Tuning a nanobody against a MarR family regulator

The target is a DNA-binding transcriptional regulator of the MarR family, and the binder is a nanobody of 115 residues.

Target sequence: MSTVGDIADTTGTAQDPGSAPAPARTPAPARGHGMLLDDQLCFALYAASRAVTARYRPLLDELGLTYPQYLVMLVLWEQDSISVRDLGAALQLESSTLSPLLKRLEAGGLLRRERRTDDERSVAIRLTEAGARLQERARAVPVNIGEAMGLTPEQHTLTKQLLRLLTVNVGRE

Starting nanobody: QVQLQESGGGLVQAGGSLRLSCAASGSILSDDILTWYRQAPGKQREWVATMFSESYIYYASSVEGRFTLSRDNAKNTVYLQMNSLKPEDTAVYYCNLLRGYTQYWGQGTQVTVSS

Co-folded model of the target and the binder:
């Protein structure tokens, strides 16, 4: 199989090996080349994302968090004071998606939004004491999910690398 | 912030060899993705080789067998050994490091292969 034209041929070169060469005779019907669901890498990504998110649900229910809220907390547990803009960048979320998540987390007492005294255009997101303490109860989550994925450490690292590369390539400046 | 600096380019006769270096300003992490691209005048940037790890290194078909990508973690440096160079390898070569979702680019180094 041409790896996505080669897996590392990610920039769409003029000489992409996945480009159809002049056919020797009659090309196979296009139906077999990318219109089948099983041939769709994008569907594989969609299905994997849904499966993993579904596996998180019982674990996160114990914490009172939805999956997107859990991702916000992961960022804050790493970096307690972060601007809304930087948080959105870290999660690759637009402010219209992020604001409702932050409002719910603030209403739940896990974080607060603070306007900076030296720059009123900047809003910082900070953990409350309850938000910081929630991390201890969350420690089992990544362990349980990691076990459920069933990947070797090498497979896990490579999968992350491929997904990050794909994300950057399709997200273009 | 990672800063990358390429070196080792120059003028070489066809059939010759060059080794490009890409020095990083700090440690290269085990899950960083290291890629070389090249761009000839008037052409779009072309992928050359990518290292996901020492066990997973991939090359464009146009350079496979002639180019070897490697790294030296102690020196925070990535190397592209280019053998059996051809005039069509003439280009500016760019080093790229992807850490998480952030790309870092070097300034490029010129390789010119004369016939």
């Amino acid at each position: 199989m041409s790896t996505v034209g080669d897996i590392a041929d990610t920039t769409g070169t003029a000489q992409d090996p996945g480009s159809a060469p002049a056919p020797a005779r009659t090309p196979a019907p296009a139906r077999g080349h990318g219109m089948l669901l099983d041939d769709q890498l994008c569907f594989a990504l969609y299905a994997a994302s849904r499966a993993v998110t579904a596996r998180y649900r019982p674990l996160l229910d114990e914490l009172g968090l939805t999956y997107p809220q859990y991702l916000v907390m992961l960022v804050l547990w790493e970096q307690d004071s972060i601007s809304v803009r930087d948080l959105g960048a870290a999660l690759q979320l637009e402010s219209s998606t992020l604001s409702p998540l932050l409002k719910r987390l603030e209403a739940g007492g896990l974080l607060r939004r603070e306007r900076r005294t030296d720059d009123e255009r900047s809003v910082a997101i900070r953990l409350t004491e309850a938000g910081a303490r929630l991390q201890e109860r969350a420690r089992a989550v990544p362990v349980n999910i990691g076990e459920a994925m069933g990947l070797t450490p090498e497979q896990h690292t490579l999968t992350k690398q491929l997904l990050r590369l794909l994300t950057v390539n399709v997200g273009r400046e | 912030q990672v800063q990358l600096q390429e070196s080792g380019g120059g003028l070489v006769q066809a059939g010759g060899s060059l080794r490009l270096s890409c020095a990083a300003s700090g440690s290269i992490l085990s899950d960083d993705i290291l890629t070389w691209y090249r761009q000839a005048p008037g052409k779009q940037r072309e992928w050359v080789a990518t290292m996901f790890s020492e066990s997973y290194i991939y090359y464009a078909s146009s350079v496979e067998g002639r180019f070897t990508l490697s790294r030296d973690n102690a020196k925070n440096t990535v190397y592209l050994q280019m053998n059996s160079l051809k005039p069509e390898d003439t280009a500016v070569y760019y080093c790229n490091l992807l850490r998480g979702y952030t790309q870092y680019w070097g300034q490029g180094t010129q390789v010119t292969v004369s016939s």

All structures and binding outcomes here come from predicting and scoring complexes, and none is measured. Residues are numbered sequentially along each chain, without an antibody numbering scheme.

The starting nanobody sits mainly on a helix near the target's C-terminus. From CDR1, Asp31 forms a salt bridge with target Arg164, while Ile33 rests against target Gln161, which also makes backbone hydrogen bonds with binder residues 31, 32 and 52. From CDR2, Phe52 nestles among the target's Ile7, Leu158, Gln161, Leu162 and Leu165, and Tyr56 covers target Glu154 and Leu158. CDR3 residues Leu98, Tyr101 and Gln103 lie along the target's stretch from Arg164 to Val168, and framework Trp47 touches the target's N-terminal segment.

Each step makes its changes to the incumbent, the best nanobody so far.

1. Asp31Glu + Ser55Lys, in CDR1 and CDR2, makes computed binding go up. Glu31 keeps the links to target Gln161 and Arg164, and its longer side chain also meets Thr157 and forms a salt bridge with Lys160. Where serine only grazed target Glu154, Lys55 pairs with its charge. The pose shifts, and either change could account for the gain. Both are carried forward.

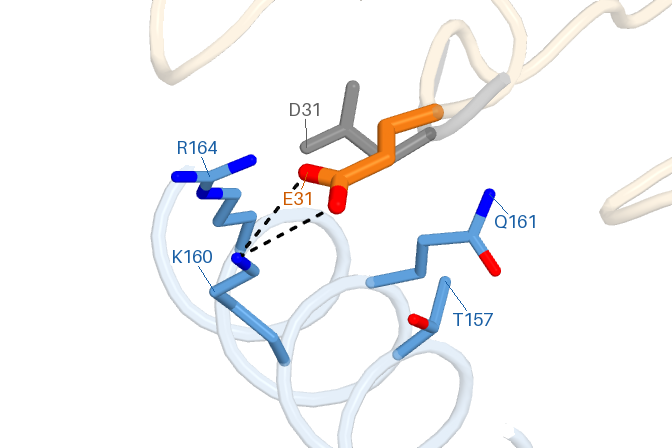
Asp31Glu beside target Thr157, Lys160, Gln161 and Arg164, with the old side chain in gray, the new one in orange and target residues in blue. In every panel, a dashed line is a polar contact in that particular model; a bond that most other predictions lack is treated as absent in the text.

2. Ile33Phe + Gly100Ser, in CDR1 and CDR3, is far inferior by the score. In the incumbent, Ile33 lies against target Gln161 and Gly100 just brushes target Arg164. The variant cannot be placed reliably, so its contacts are unknown. A phenyl ring may crowd the helix, or serine may restrict a loop that relies on glycine's flexibility.

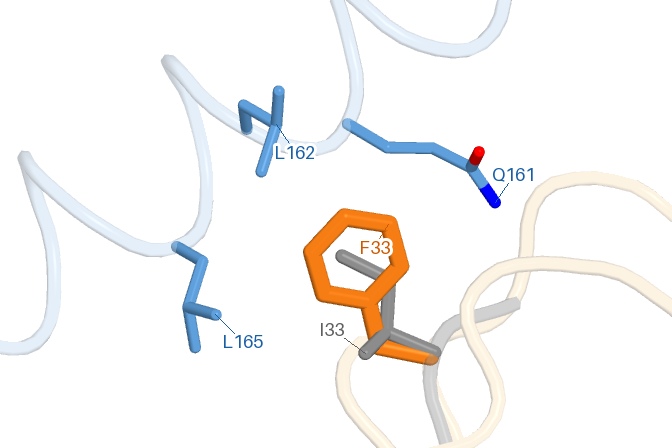
Ile33Phe laid onto the earlier pose, near target Gln161, Leu162 and Leu165.

3. Leu98Glu, in CDR3, is expected to reduce affinity sharply. The leucine sits on target Leu165 and Val168, whereas the glutamate variant finds no dependable binding mode. A likely reason is that a carboxylate must give up water to lie on this hydrophobic patch, whose side chains offer no hydrogen bonds in return.

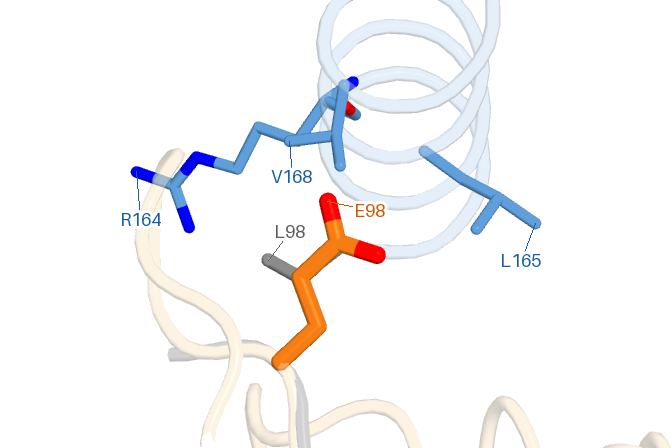
Leu98Glu superimposed on the earlier pose, with target Arg164, Leu165 and Val168.

4. Leu98Ile, at the same CDR3 position, is expected to enhance affinity. Isoleucine covers target Leu165 and Val168 just as leucine did, but the pose shifts: binder Ile33 now reaches target Leu165, and binder Gln103 hydrogen bonds to target Arg172. Branching closer to the backbone may seat the loop better while keeping it hydrophobic. Ile98 joins the incumbent.

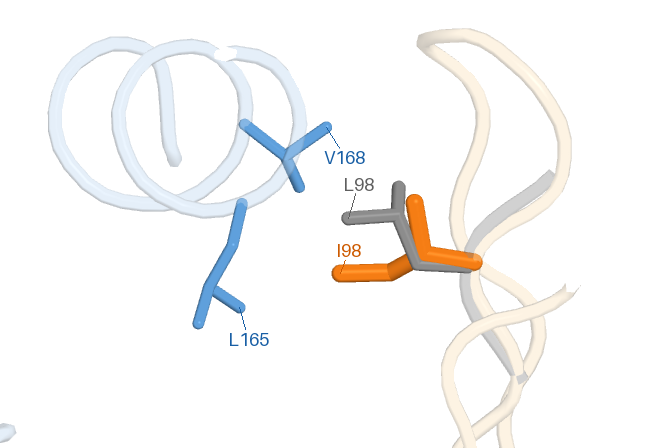
Leu98Ile against target Leu165 and Val168, with the old binder laid onto the new pose.

5. With Phe52Tyr, in CDR2, computed binding goes down steeply. The pose moves, yet tyrosine touches the same target residues, Leu158, Gln161, Leu162 and Leu165, and keeps the backbone hydrogen bond to Gln161. The contacts alone do not explain the drop. Possibly the added hydroxyl is costly to accommodate among the leucines.

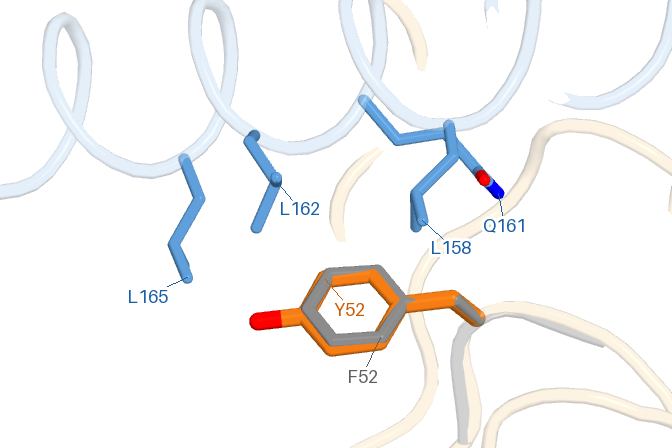
Phe52Tyr among target Leu158, Gln161, Leu162 and Leu165, with the old binder laid onto the new pose.

6. Ile33Phe + Gln103Gly, in CDR1 and CDR3, is expected to reduce affinity greatly. Ile33 had fitted against target Gln161 and Leu165, while Gln103 touched target Val168 and hydrogen bonded to Arg172. No trustworthy complex emerges for the variant. A second loss with Phe33 suggests that the ring is too bulky, but removing the side chain at 103 could also be responsible.

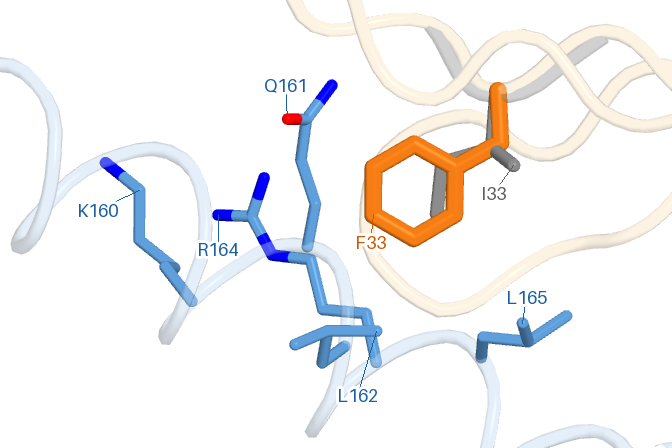
Ile33Phe on the earlier pose, with target Lys160, Gln161, Leu162, Arg164 and Leu165.

7. Phe52Thr + Ile98Trp, in CDR2 and CDR3, comes out far inferior by the score. The original pair covers the target's hydrophobic strip of Leu158, Leu162, Leu165 and Val168, and after the changes the nanobody's placement is uncertain. Threonine may be too small and polar to replace a ring, and tryptophan too large to replace isoleucine, though the effects cannot be separated.

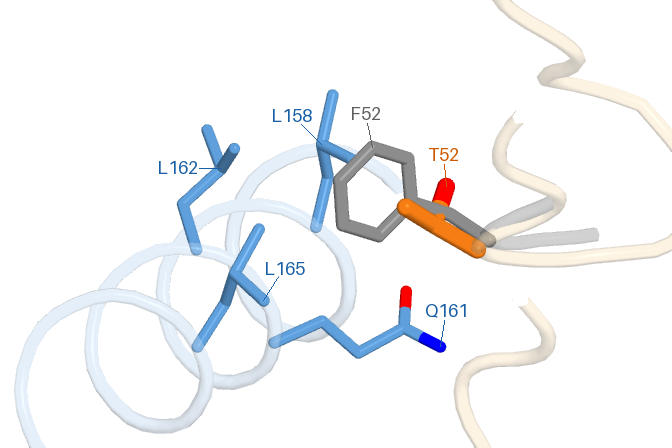
Phe52Thr overlaid on the earlier pose, facing target Leu158, Gln161, Leu162 and Leu165.

8. Phe52Glu + Tyr56Met, both in CDR2, sends computed binding a long way down. The loop gives up the ring lodged among the target's leucines and the ring lying over target Glu154 and Leu158, and no convincing pose results. A charge in the leucine patch is a plausible cause, although methionine may add a cost of its own.

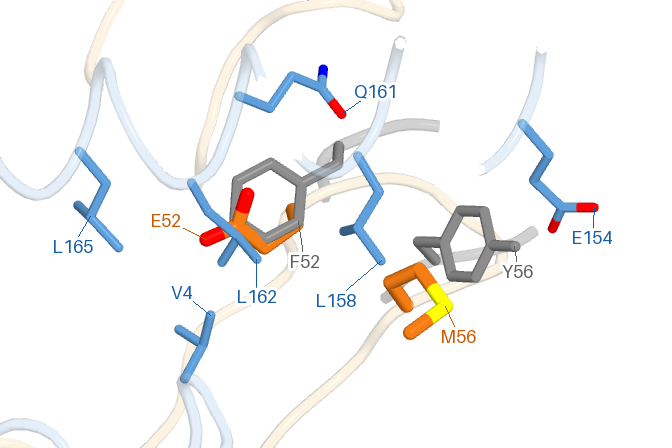
Phe52Glu + Tyr56Met with target Val4, Glu154, Leu158, Gln161, Leu162 and Leu165.

9. For Glu31Gln + Tyr101Gln, in CDR1 and CDR3, a large reduction in affinity is expected. The incumbent's Glu31 pairs with target Lys160 and Arg164, and its Tyr101 leans on target Gln92, Arg164 and Thr167. The variant's model is too uncertain to show new contacts. Glutamine supplies neither a negative charge nor a broad aromatic face, and either loss could matter.

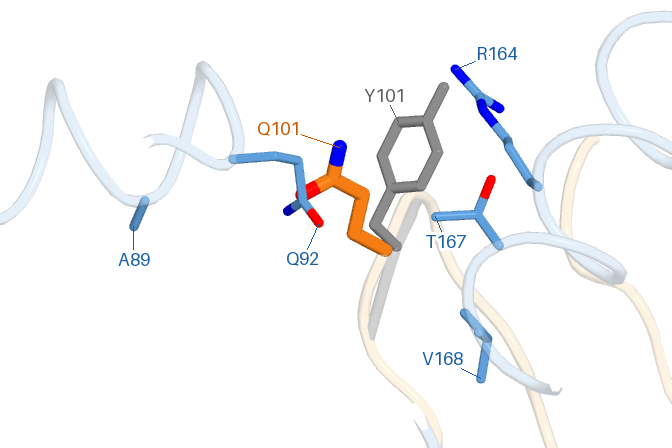
Tyr101Gln on the earlier pose, near target Ala89, Gln92, Arg164, Thr167 and Val168.

10. Ile33Leu + Phe52Ile, in CDR1 and CDR2, is inferior by the score. Leu33 keeps target Gln161 and Leu165 and adds Arg164. Ile52 holds on to target Gln161 and Leu162 but no longer spans Leu158 and Leu165. In the shifted pose, framework Tyr37 gains a hydrogen bond to target Arg172, while binder Glu31 loses its salt bridges and its contact with target Thr157. Staying hydrophobic seems to be insufficient when the shapes differ.

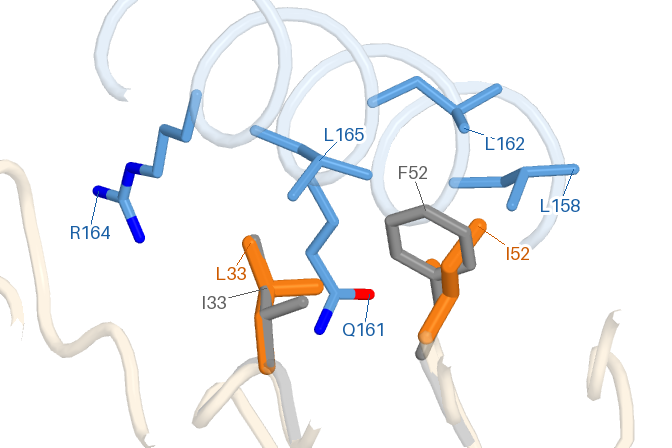
Ile33Leu + Phe52Ile with target Leu158, Gln161, Leu162, Arg164 and Leu165, the old binder laid onto the new pose.

11. Glu31Asp restores the starting residue in CDR1, and computed binding goes down. Aspartate retains the backbone hydrogen bond to target Gln161 and the salt bridge with Arg164, but falls short of Thr157 and Lys160. The pose shifts, and binder Tyr56 comes away from target Glu154. Since the charge is the same, this single change suggests that glutamate's extra reach is useful, and that it contributed in step 1.

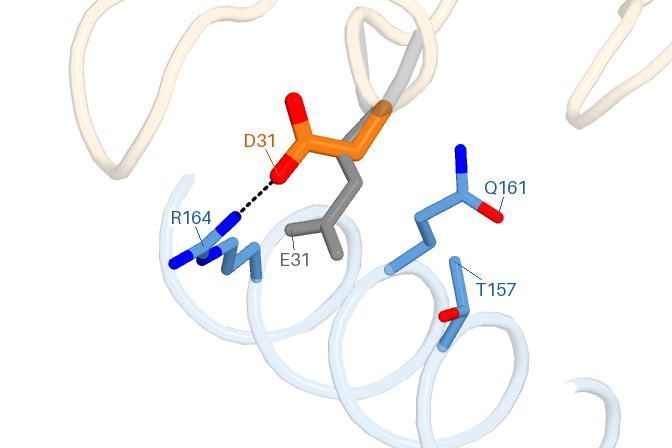
Glu31Asp near target Thr157, Gln161 and Arg164, with the old binder laid onto the new pose.

12. Tyr101Thr, in CDR3, leaves the design far inferior by the score. Tyrosine extends across target Gln92, Arg164 and Thr167, and with threonine the prediction settles on no clear arrangement. The short side chain probably cannot cover that surface, where a flat ring is a natural partner for arginine. Losing the ring may therefore explain part of step 9 too.

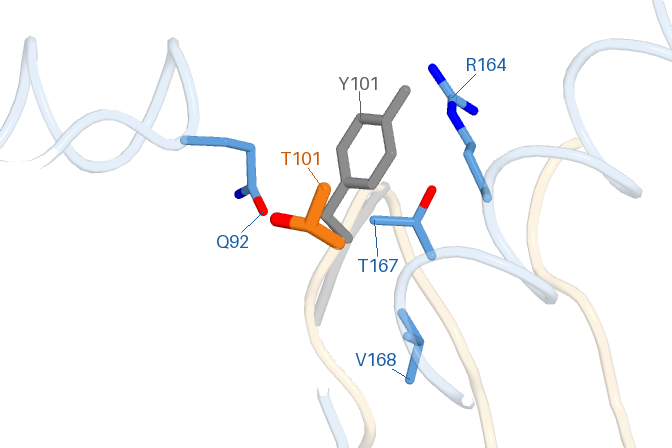
Tyr101Thr superimposed on the earlier pose, beside target Gln92, Arg164, Thr167 and Val168.

13. Tyr56Met, now alone in CDR2, is expected to reduce affinity substantially. Methionine still touches target Leu158 but leaves Glu154, and binder Lys55 loses its salt bridge to that same glutamate. A rigid ring may support this edge of the interface better than a flexible chain does.

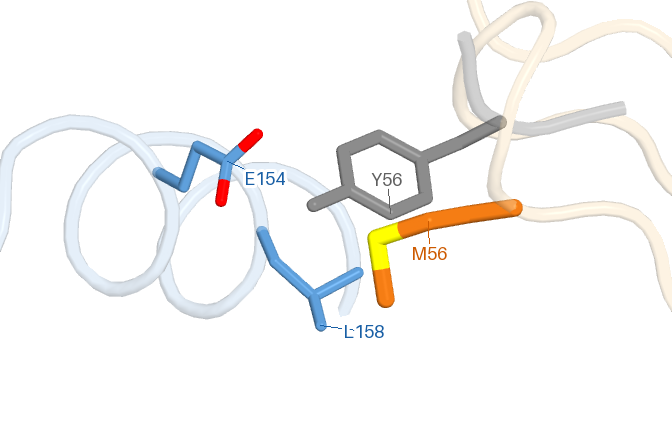
Tyr56Met next to target Glu154 and Leu158.

14. Tyr56His + Gln103Glu, in CDR2 and CDR3, is superior by the score. In a shifted pose, Glu103 stays on target Val168 and turns the hydrogen bond with Arg172 into a salt bridge. That charge pair is a plausible source of the gain, though neither change is tested alone. His56 keeps target Leu158 and gives up Glu154, as methionine did, so that lost contact is unlikely to explain step 13 by itself. Keeping a ring may matter more. Both changes enter the incumbent.

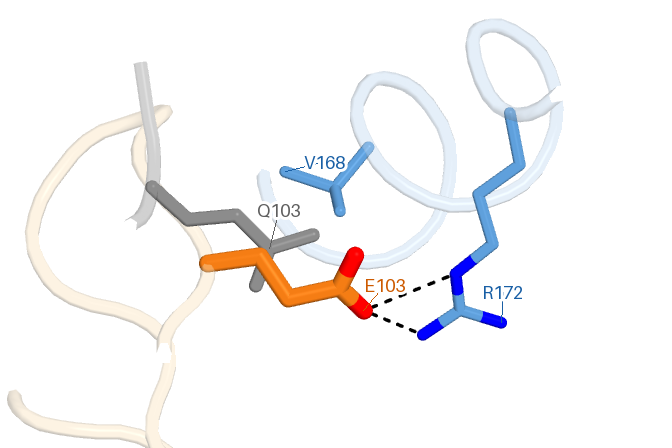
Gln103Glu next to target Val168 and Arg172.

15. After Phe52Tyr + Ile98Ser, in CDR2 and CDR3, computed binding goes down heavily. Both positions had presented pure hydrocarbon to the target, Phe52 to the leucine patch and Ile98 to Leu165 and Val168. Each now carries a hydroxyl, and the nanobody has no well-defined placement. Tyr52 was already costly alone, and a small polar serine probably compounds the problem.

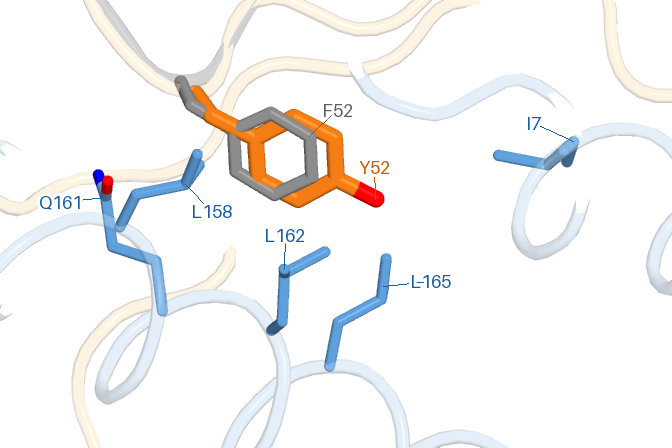
Phe52Tyr on the earlier pose, with target Ile7, Leu158, Gln161, Leu162 and Leu165.

16. Asp32Asn + Gly100Pro, in CDR1 and CDR3, is markedly inferior by the score. In the incumbent, Asp32 only skims target Gln161 and Gly100 only skims target Arg164, so direct contacts do little to explain why the variant lacks a credible pose. The cause may be loop shape: proline tightly constrains the backbone, and the aspartate's charge could help organize CDR1.

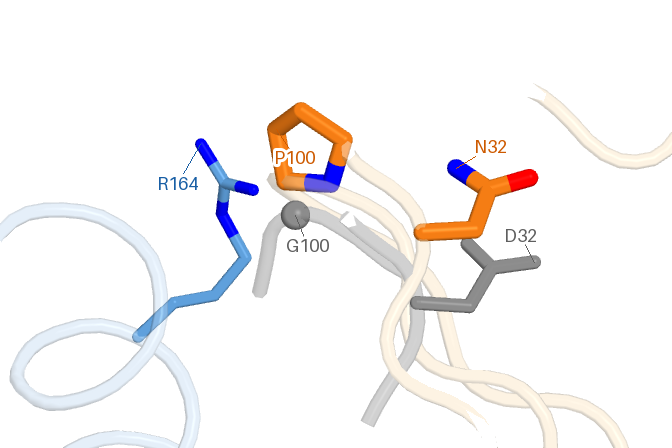
Asp32Asn + Gly100Pro shown with target Arg164.

17. Glu31Gln + Gly100Pro, again in CDR1 and CDR3, is expected to reduce affinity severely. Glutamine removes the charge that paired with target Lys160 and Arg164, and proline replaces the glycine at the fringe of Arg164. The resulting complex is too doubtful to interpret. Each change has appeared in another unfavorable pair, but neither is isolated, so the blame remains open.

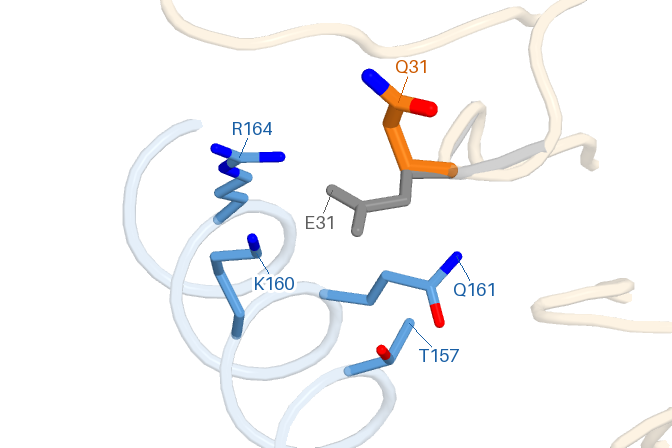
Glu31Gln overlaid on the earlier pose, near target Thr157, Lys160, Gln161 and Arg164.

18. With Gly100Glu + Glu103Tyr, both in CDR3, computed binding goes down by a wide margin. The pose shifts, and Glu100 lies against target Arg164 without forming a salt bridge. Tyr103 touches target Val168 and Arg172 but cannot keep the charge pair with the arginine. The added packing apparently fails to make up for losing that pair, glycine's flexibility, or both.

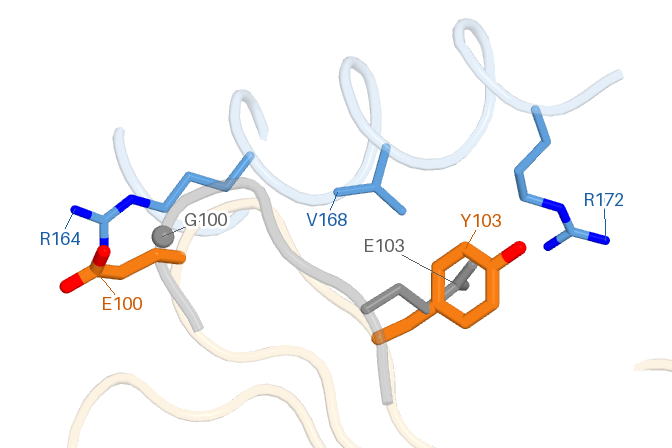
Gly100Glu + Glu103Tyr with target Arg164, Val168 and Arg172.

The best design overall is the incumbent from step 14, carrying Asp31Glu + Ser55Lys + Tyr56His + Leu98Ile + Gln103Glu. It is far superior to the start by the score, and its interface is predicted with moderate confidence.

Final nanobody: QVQLQESGGGLVQAGGSLRLSCAASGSILSEDILTWYRQAPGKQREWVATMFSEKHIYYASSVEGRFTLSRDNAKNTVYLQMNSLKPEDTAVYYCNLIRGYTEYWGQGTQVTVSS

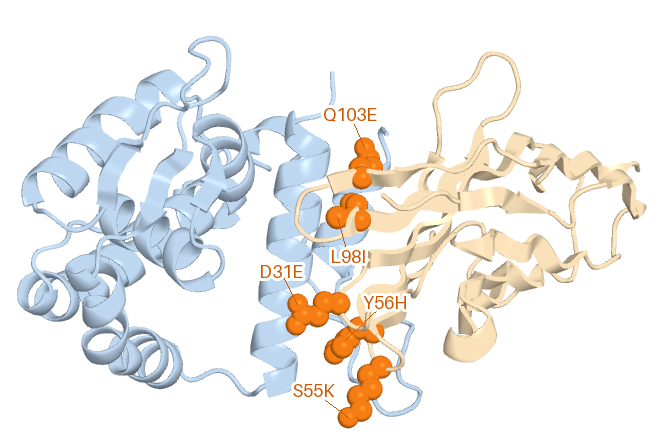
The whole final complex, with the target in pale blue, the binder in pale orange and the side chains that differ from the start as orange spheres.

For this target, the predictions favor a binder that covers the hydrophobic face of the helix and sets acidic side chains against the basic residues around it. At the center, binder Phe52 spans target Leu158, Leu162 and Leu165, binder Ile33 meets target Gln161 and Leu165, and binder Ile98 covers target Leu165 and Val168. Backbone hydrogen bonds tie binder positions 31 and 52 to target Gln161. Small differences count here, with phenylalanine preferred to tyrosine at 52 and isoleucine to leucine at 98.

Around that core, the favored binder has a glutamate at 31, long enough to reach target Lys160 as well as Arg164, and a tyrosine at 101 lying across target Gln92, Arg164 and Thr167. Glu103 facing target Arg172 and a histidine ring at 56 over target Leu158 are favored as a pair. The case for binder Lys55 is weaker, since it is never tested alone and is not among the final design's main contacts.

The predictions argue against putting charges or hydroxyls into the hydrophobic center, shortening the acid at 31, or swapping the rings at 56 and 101 for flexible or small side chains. More tentatively, because the evidence comes only from paired changes, they also discourage bulky aromatics at 33 and 98, removing the negative charge at 31, 32 or 103, and replacing the glycine at 100.